The target is an acetyltransferase from the Rhizobium/Agrobacterium group.

Target sequence: MNEISVTIESPLQSEVSSLLLQSDAVAAKLYPGEYRRRIDAGFLAKPGTYVLVARLAERAAGMCVLFDRGDFSTELKRMIVDAKSRGYGVGRALLQGAEMQAMKLGALTMLLEVGTRNTEAQQLYRRGGYQSCDPFPPYAGSPISLFMMRHLAASTPRS

Starting minibinder: MYVLTVRKEYKNGKQEVKLFFFDDKEEAEKKEREAERKAEELLKSGKLDENYYVKLEEADEDDLR

In silico complex, binder last:
């Protein structure tokens, strides 16, 4: 049995900073020479921003960031699975956690931007029911970006 | 292979999502019943909001990547 726990956590942790650096490093390798704005942990502590951390036991195995757009949609950003934690279902767990928080916020739509060369992330999202969409504000179209969305429909809970 | 998803929202506003992966169906079904039982106990004791979510699904190796 493999157990992954996903919760909303403070971005002000060394484990979160380390994962953010991995995310930046992946982007830099996939898109050499492209401008990328770094996001530090303090920026992520702002209202309407939620840092989700996936843990295998006590170890931070991955993270993502959920932004409340305030228009019945949310944007998922900074999806990263720690290189040593691959093969445990961490990405799927993070999507589940982010979608739960989005639905709690009243969102009907989850939106994301993913790099055209990031085929692993694209596969994760497609398996999660995401489909391609047009760029959404503030994004303009770009040859290095795909935009994807999912309609958030509540599963019928059993209790 | 099987995945069990358990989602809980506590009255203090904390939310929790857990995923459990199994090779054996009977083991997965046993864990599903245990998770439902534990969630019902928390609900009866007033620690959860009115909703929890427990769902068992088939999964394959791509779900682990």
């Amino acid at each position: 049995m493999n157990e992954i726990s996903v919760t909303i956590e403070s971005p002000l942790q060394s484990e979160v900073s380390s994962l953010l650096l991995q995310s930046d490093a992946v982007a830099a390798k996939l898109y050499p020479g492209e401008y990328r704005r770094r996001i530090d942990a303090g920026f992520l502590a702002k209202p309407g921003t939620y840092v989700l951390v996936a843990r295998l036991a006590e170890r931070a195995a991955g993270m993502c960031v959920l932004f409340d757009r305030g228009d019945f949609s949310t944007e998922l950003k900074r999806m990263i699975v720690d290189a040593k934690s691959r093969g445990y279902g961490v990405g799927r767990a993070l999507l589940q956690g982010a979608e739960m928080q989005a639905m709690k916020l009243g969102a009907l739509t989850m939106l994301l931007e993913v790099g055209t060369r990031n085929t692993e992330a694209q596969q994760l999202y497609r398996r999660g029911g995401y489909q391609s969409c047009d760029p959404f504000p503030p994004y303009a179209g770009s040859p290095i970006s795909l935009f994807m969305m999912r309609h958030l429909a509540a599963s019928t809970p059993r209790s | 292979m099987y995945v069990l998803t358990v989602r809980k929202e506590y009255k203090n506003g904390k939310q929790e999502v857990k995923l459990f992966f199994f090779d054996d169906k009977e083991e997965a079904e046993k864990k599903e019943r245990e998770a439902e039982r534990k969630a019902e106990e928390l609900l009866k004791s007033g620690k959860l909001d009115e909703n929890y979510y427990v769902k068992l699904e088939e999964a394959d190796e791509d779900d682990l990547r």

All structures and outcomes here are computed predictions, not measurements.

## Mutant 1

Q: Is K18E/F22Y expected to enhance or reduce the starting binder's affinity?

A: Expected to reduce it greatly, with no reliable pose. On the binder's second strand, K18 forms a salt bridge with target E3, and F22 rests against target M1. Glutamate probably repels E3, though the tyrosine may also contribute. The starting design remains the current lead.

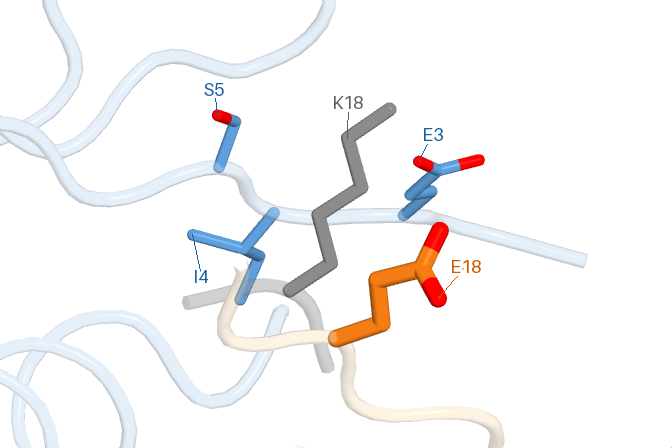
K18E near target E3, I4 and S5, with the old side chain gray, the new one orange and target residues blue. Only one of the repeated predictions is pictured each time, with dashes for its possible hydrogen bonds; the description keeps to bonds found in a majority of the models.

## Mutant 2

Q: Does Q15N/E50P help or hurt?

A: It helps predicted binding and becomes the current lead. Binder Q15, on the second strand, lies against target M100 and Q101. The shorter asparagine keeps the M100 contact and hydrogen-bonds to Q101. Proline might stiffen the binder's loop at 50, which makes no lasting target contact, so either substitution could be responsible.

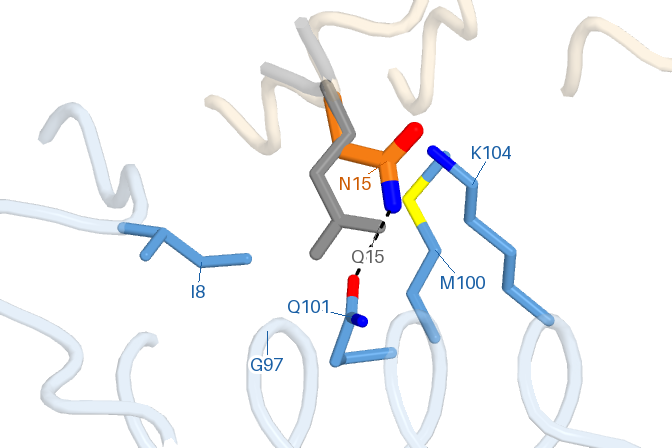
Q15N with target G97, M100, Q101 and K104.

## Mutant 3

Q: How does R7K/L19Q/F21M/L64K affect affinity?

A: Predicted affinity increases, and all four substitutions carry forward. Binder Q19 keeps leucine's backbone pairing with target I4 and adds hydrogen bonds to target R92 and the G89 backbone, suggesting that this site suits an amide. Binder M21 leans on target Y88 instead of G89, K7 retains the hydrogen bond to target Q96, and K64 loses the backbone bond to target G87. Binder T5 also gains a bond to target R92, and R65 to target G91. No substitution can be credited alone.

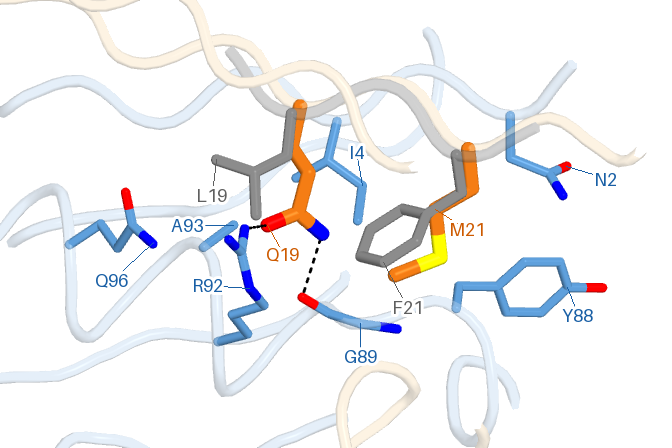
L19Q/F21M with target N2, I4, Y88, G89 and R92.

## Mutant 4

Q: Give me a call on E9D/R65Y: keep, cut, or indifferent?

A: Cut; predicted binding worsens sharply. The binder's terminal R65 forms a salt bridge with target E120 and a hydrogen bond to target Q123. Tyrosine trades these for packing against target M79, V81 and their neighbours, apparently a poor exchange. The shorter binder D9 still pairs with target K104's charge but no longer packs against it.

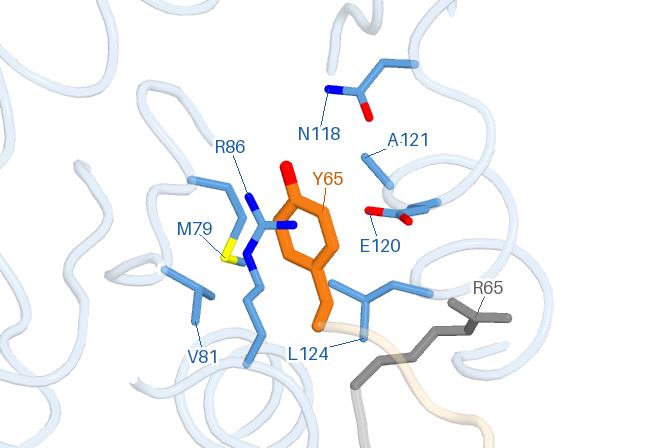
R65Y with target M79, V81, E120 and L124.

## Mutant 5

Q: Does K18Q/D62S bind more tightly than the current lead?

A: No; predicted binding is weaker. Binder Q18 offers target E3 a neutral hydrogen bond in place of a salt bridge. In the binder's tail, S62 hydrogen-bonds to target R127 but removes a negative charge beside it. Poorer charge matching may matter, as may binder R65's lost packing against target Q123 and L124.

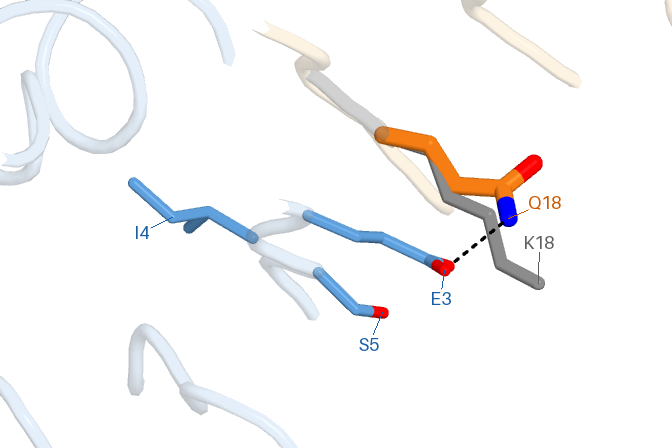
K18Q with target E3, I4 and S5.

## Mutant 6

Q: Is M21S/E57Q expected to enhance or reduce affinity?

A: Expected to reduce it greatly. Binder S21 preserves backbone pairing with target N2 but is too short to reach target Y88. On the binder's third strand, Q57 turns a salt bridge with target R92 into a hydrogen bond. Binder V3, T5 and D63 also lose interactions with that arginine, suggesting that the whole cluster loosens.

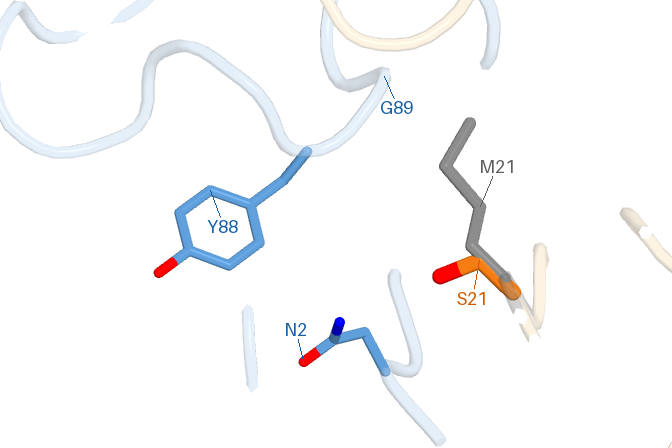
M21S with target N2, Y88 and G89.

## Mutant 7

Q: Does E16L/E57K/D62A/D63V help or hurt?

A: It hurts predicted binding severely, and the model finds no dependable complex. In the current lead, binder E57, D62 and D63 lie against target R92 and R127, while E16 touches target T7. Stripping these acids and placing lysine near R92 probably turns attraction into repulsion.

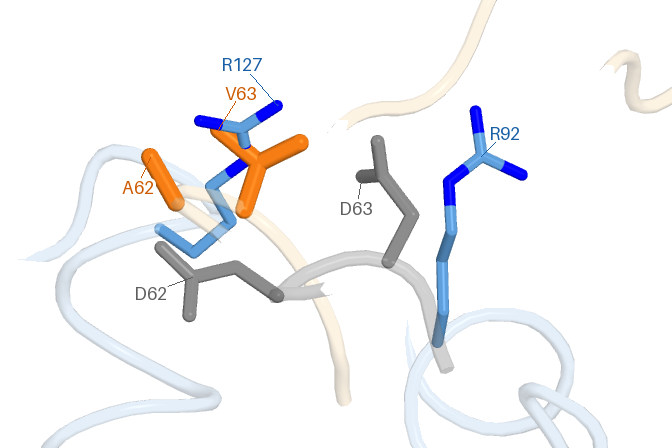
D62A/D63V overlaid on the current lead's pose, with target R92 and R127.

## Mutant 8

Q: How does V3I/K8L affect affinity?

A: Predicted affinity increases, making this the current lead. Both substitutions sit on the binder's first strand. Position 3 still packs against target R92, perhaps more snugly as isoleucine, and position 8 still only grazes target M100. Binder E9 gains contact with M100 and E16 bonds to target S5, while K18 and D63 lose their salt bridges to target E3 and R92. These shifts do not clearly explain the gain, but those bridges appear dispensable.

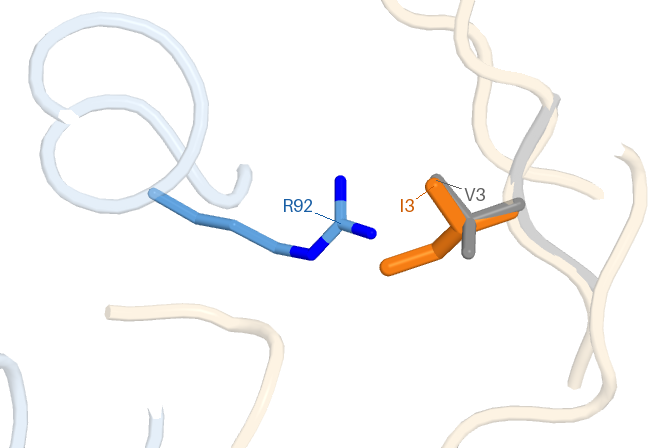
V3I with target R92.

## Mutant 9

Q: Keep, cut, or indifferent on Y52F/K64R?

A: Cut; predicted binding worsens. Binder K64 rests on target G87 and pairs backbones with target Y88 and G89. Arginine retains only the G89 bond, and neighbouring binder R65 loses its hold on target G91 and E120. The bulkier side chain may unseat the tail. Binder F52 loses only a faint contact with target R158.

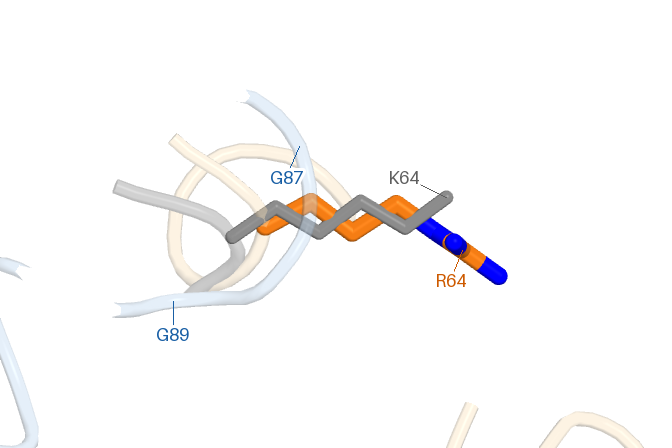
K64R with target G87 and G89.

## Mutant 10

Q: Does N15Q/E16Q/Q19L/K64L bind more tightly than the current lead?

A: No; it is predicted to bind more weakly. Binder L19 cannot make glutamine's side-chain hydrogen bonds to target G89 and R92, and L64 loses backbone pairing with target Y88 and G89. These losses plausibly outweigh binder Q15's added contacts with target I8 and G97. Binder Q16 keeps glutamate's contacts.

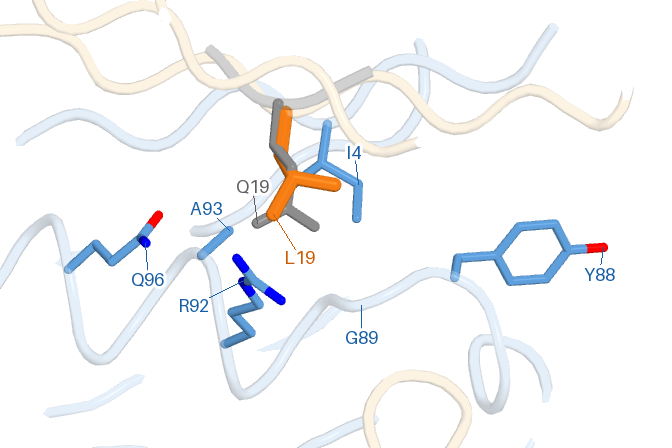
Q19L with target I4, G89, R92 and A93.

## Mutant 11

Q: Is Y52F/R65N expected to enhance or reduce affinity?

A: Expected to reduce it. Binder N65 makes backbone bonds with target G91 and R92 but gives up arginine's contacts with target E120, Q123 and L124. As with tyrosine here, the missing positive charge is a likely cost. Binder F52's packing against target R158 does not appear to compensate.

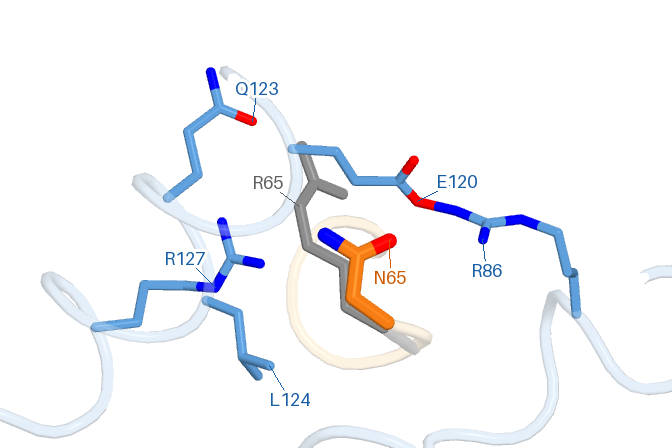
R65N with target E120, Q123 and L124.

## Mutant 12

Q: Does I3L/F22L/Y53F/D62S help or hurt?

A: It hurts predicted binding greatly. Removing the hydroxyl from binder Y53, on the third strand, accompanies a loss of contact with target S155 and T156. Binder L3, L22 and S62 still touch target R92, M1 and R127 respectively, though S62 lacks aspartate's charge. The contacts do not fully explain so large a drop.

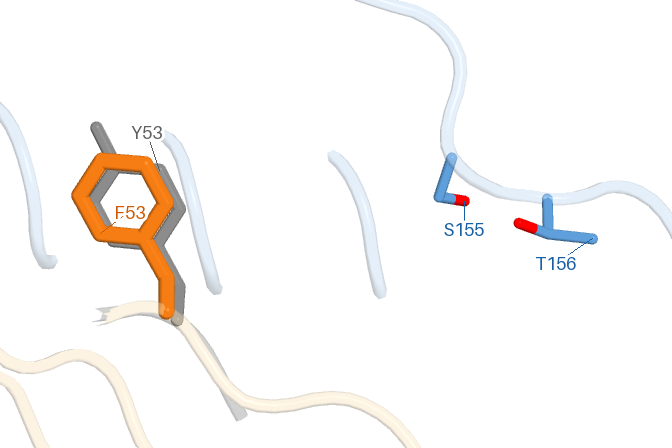
Y53F with target S155 and T156.

## Mutant 13

Q: How does V17S/K31M affect affinity?

A: Predicted affinity falls steeply, with no trustworthy pose. Binder V17 pairs backbones with target V6 and packs against target Q96 and G97. Serine is smaller, polar and less inclined to form strands, so it probably undermines both roles. Binder K31 has no persistent target contact in the current lead, but its replacement could affect the binder's helix.

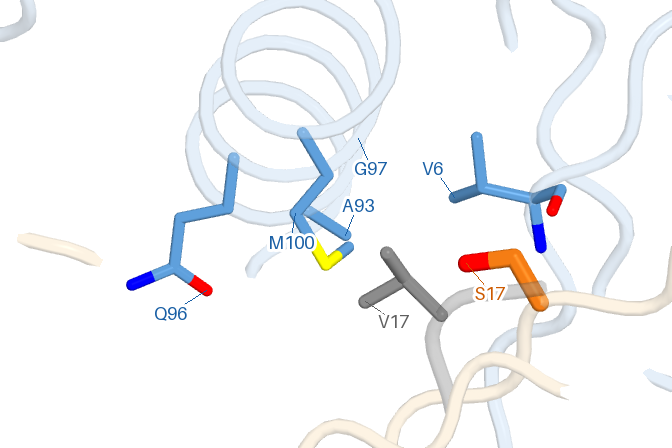
V17S with target V6, Q96, G97 and M100.

## Mutant 14

Q: Keep, cut, or indifferent on N15D/F20M?

A: Indifferent; predicted binding is essentially flat, and the current lead stays. Binder D15 leaves target M100 and Q101 for a salt bridge with target K104, while binder G13 and M21 lose backbone bonds to target K104 and N2. Gains and losses may cancel. Binder M20 covers target M1 and E3, as phenylalanine does.

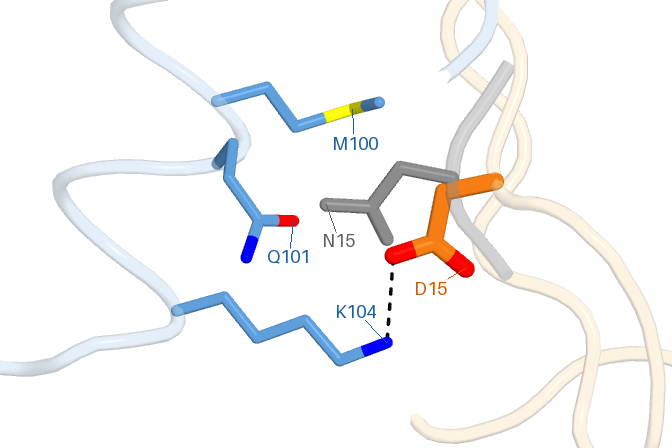
N15D with target M100, Q101 and K104.

## Mutant 15

Q: Does L8I/E36M/E57R/R65I bind more tightly than the current lead?

A: No; predicted binding is far weaker, and the placement is unreliable. Binder R57 would face target R92 with a like charge, and I65 cannot form a salt bridge with target E120. These are likelier causes than the substitutions at binder 8 and 36, which have little or no target contact in the current lead.

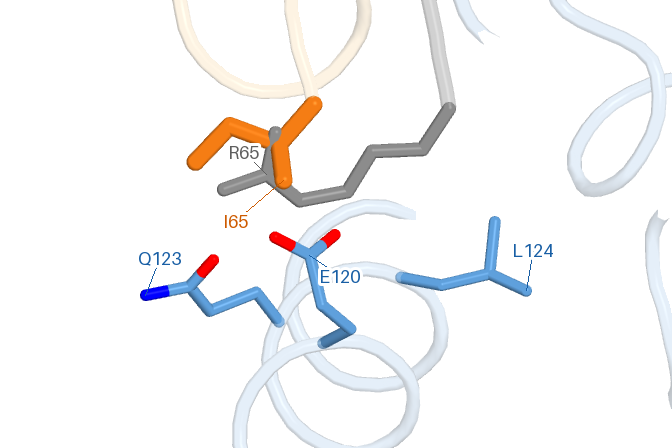
R65I overlaid on the current lead's pose, with target E120, Q123 and L124.

## Mutant 16

Q: Is N15L/Y52F expected to enhance or reduce affinity?

A: Expected to do neither, so the current lead stays. Binder L15 replaces the hydrogen bond to target Q101 with packing along target M100, Q101 and K104, whose long side chains can suit a nonpolar partner. Binder F52 makes no lasting contact. Its presence here suggests that the position 64 and 65 substitutions drive the losses in mutants 9 and 11.

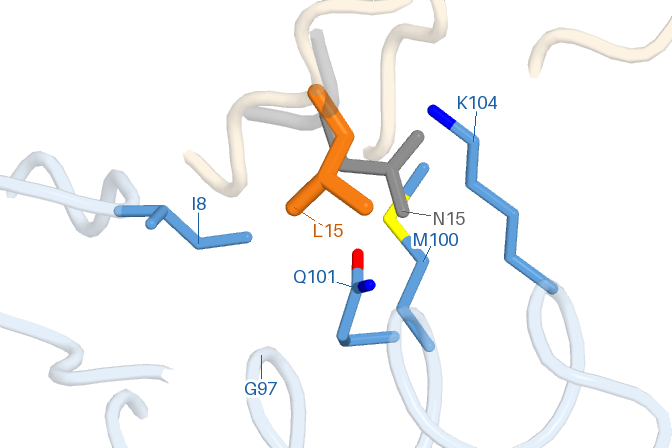
N15L with target M100, Q101 and K104.

## Mutant 17

Q: Does N15Y/E57Q help or hurt?

A: It hurts predicted binding. Binder Y15 still hydrogen-bonds to target Q101 and adds packing against target I8 and K104, but binder E16 loses target S5 and T7. Binder Q57 again forfeits the salt bridge with target R92. That is a plausible cause, although tyrosine's bulk may contribute.

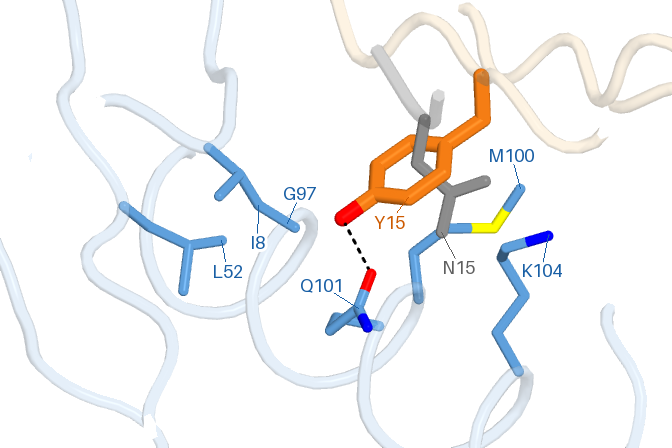
N15Y with target I8, M100, Q101 and K104.

## What the predictions favor

The best design is mutant 8, with a confident modelled interface and predicted binding far better than the start. It carries V3I/R7K/K8L/Q15N/L19Q/F21M/E50P/L64K.

Final sequence: MYILTVKLEYKNGKNEVKQFMFDDKEEAEKKEREAERKAEELLKSGKLDPNYYVKLEEADEDDKR

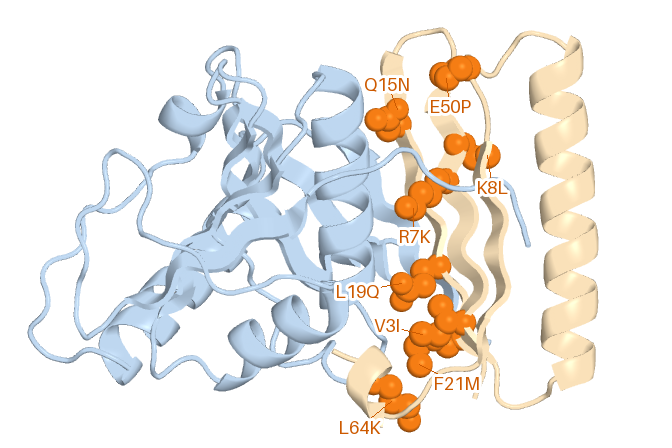
The final complex, with the target pale blue, the binder pale orange and side chains that differ from the start as orange spheres.

The predictions favor a binder strand that pairs with target N2, I4 and V6 through positions 21, 19 and 17. Its preferred side chains are valine at 17, an amide at 19 reaching target G89 and R92, and a long nonpolar residue at 21 against target Y88. Binder position 15 is more forgiving, accepting asparagine, aspartate or leucine.

They also favor matched charges: binder E57 against target R92, the acids at binder 60, 62 and 63 near target R127, and binder R65 against target E120. Binder K64 accompanies good backbone pairing in the tail, and Y53 maintains contact with target S155 and T156.

The predictions disfavor serine at binder 17 or 21, glutamate at 18, loss or reversal of the charge at 57, and uncharged replacements at 65, even those that add packing. Because every mutant combines substitutions, each of these preferences is an inference.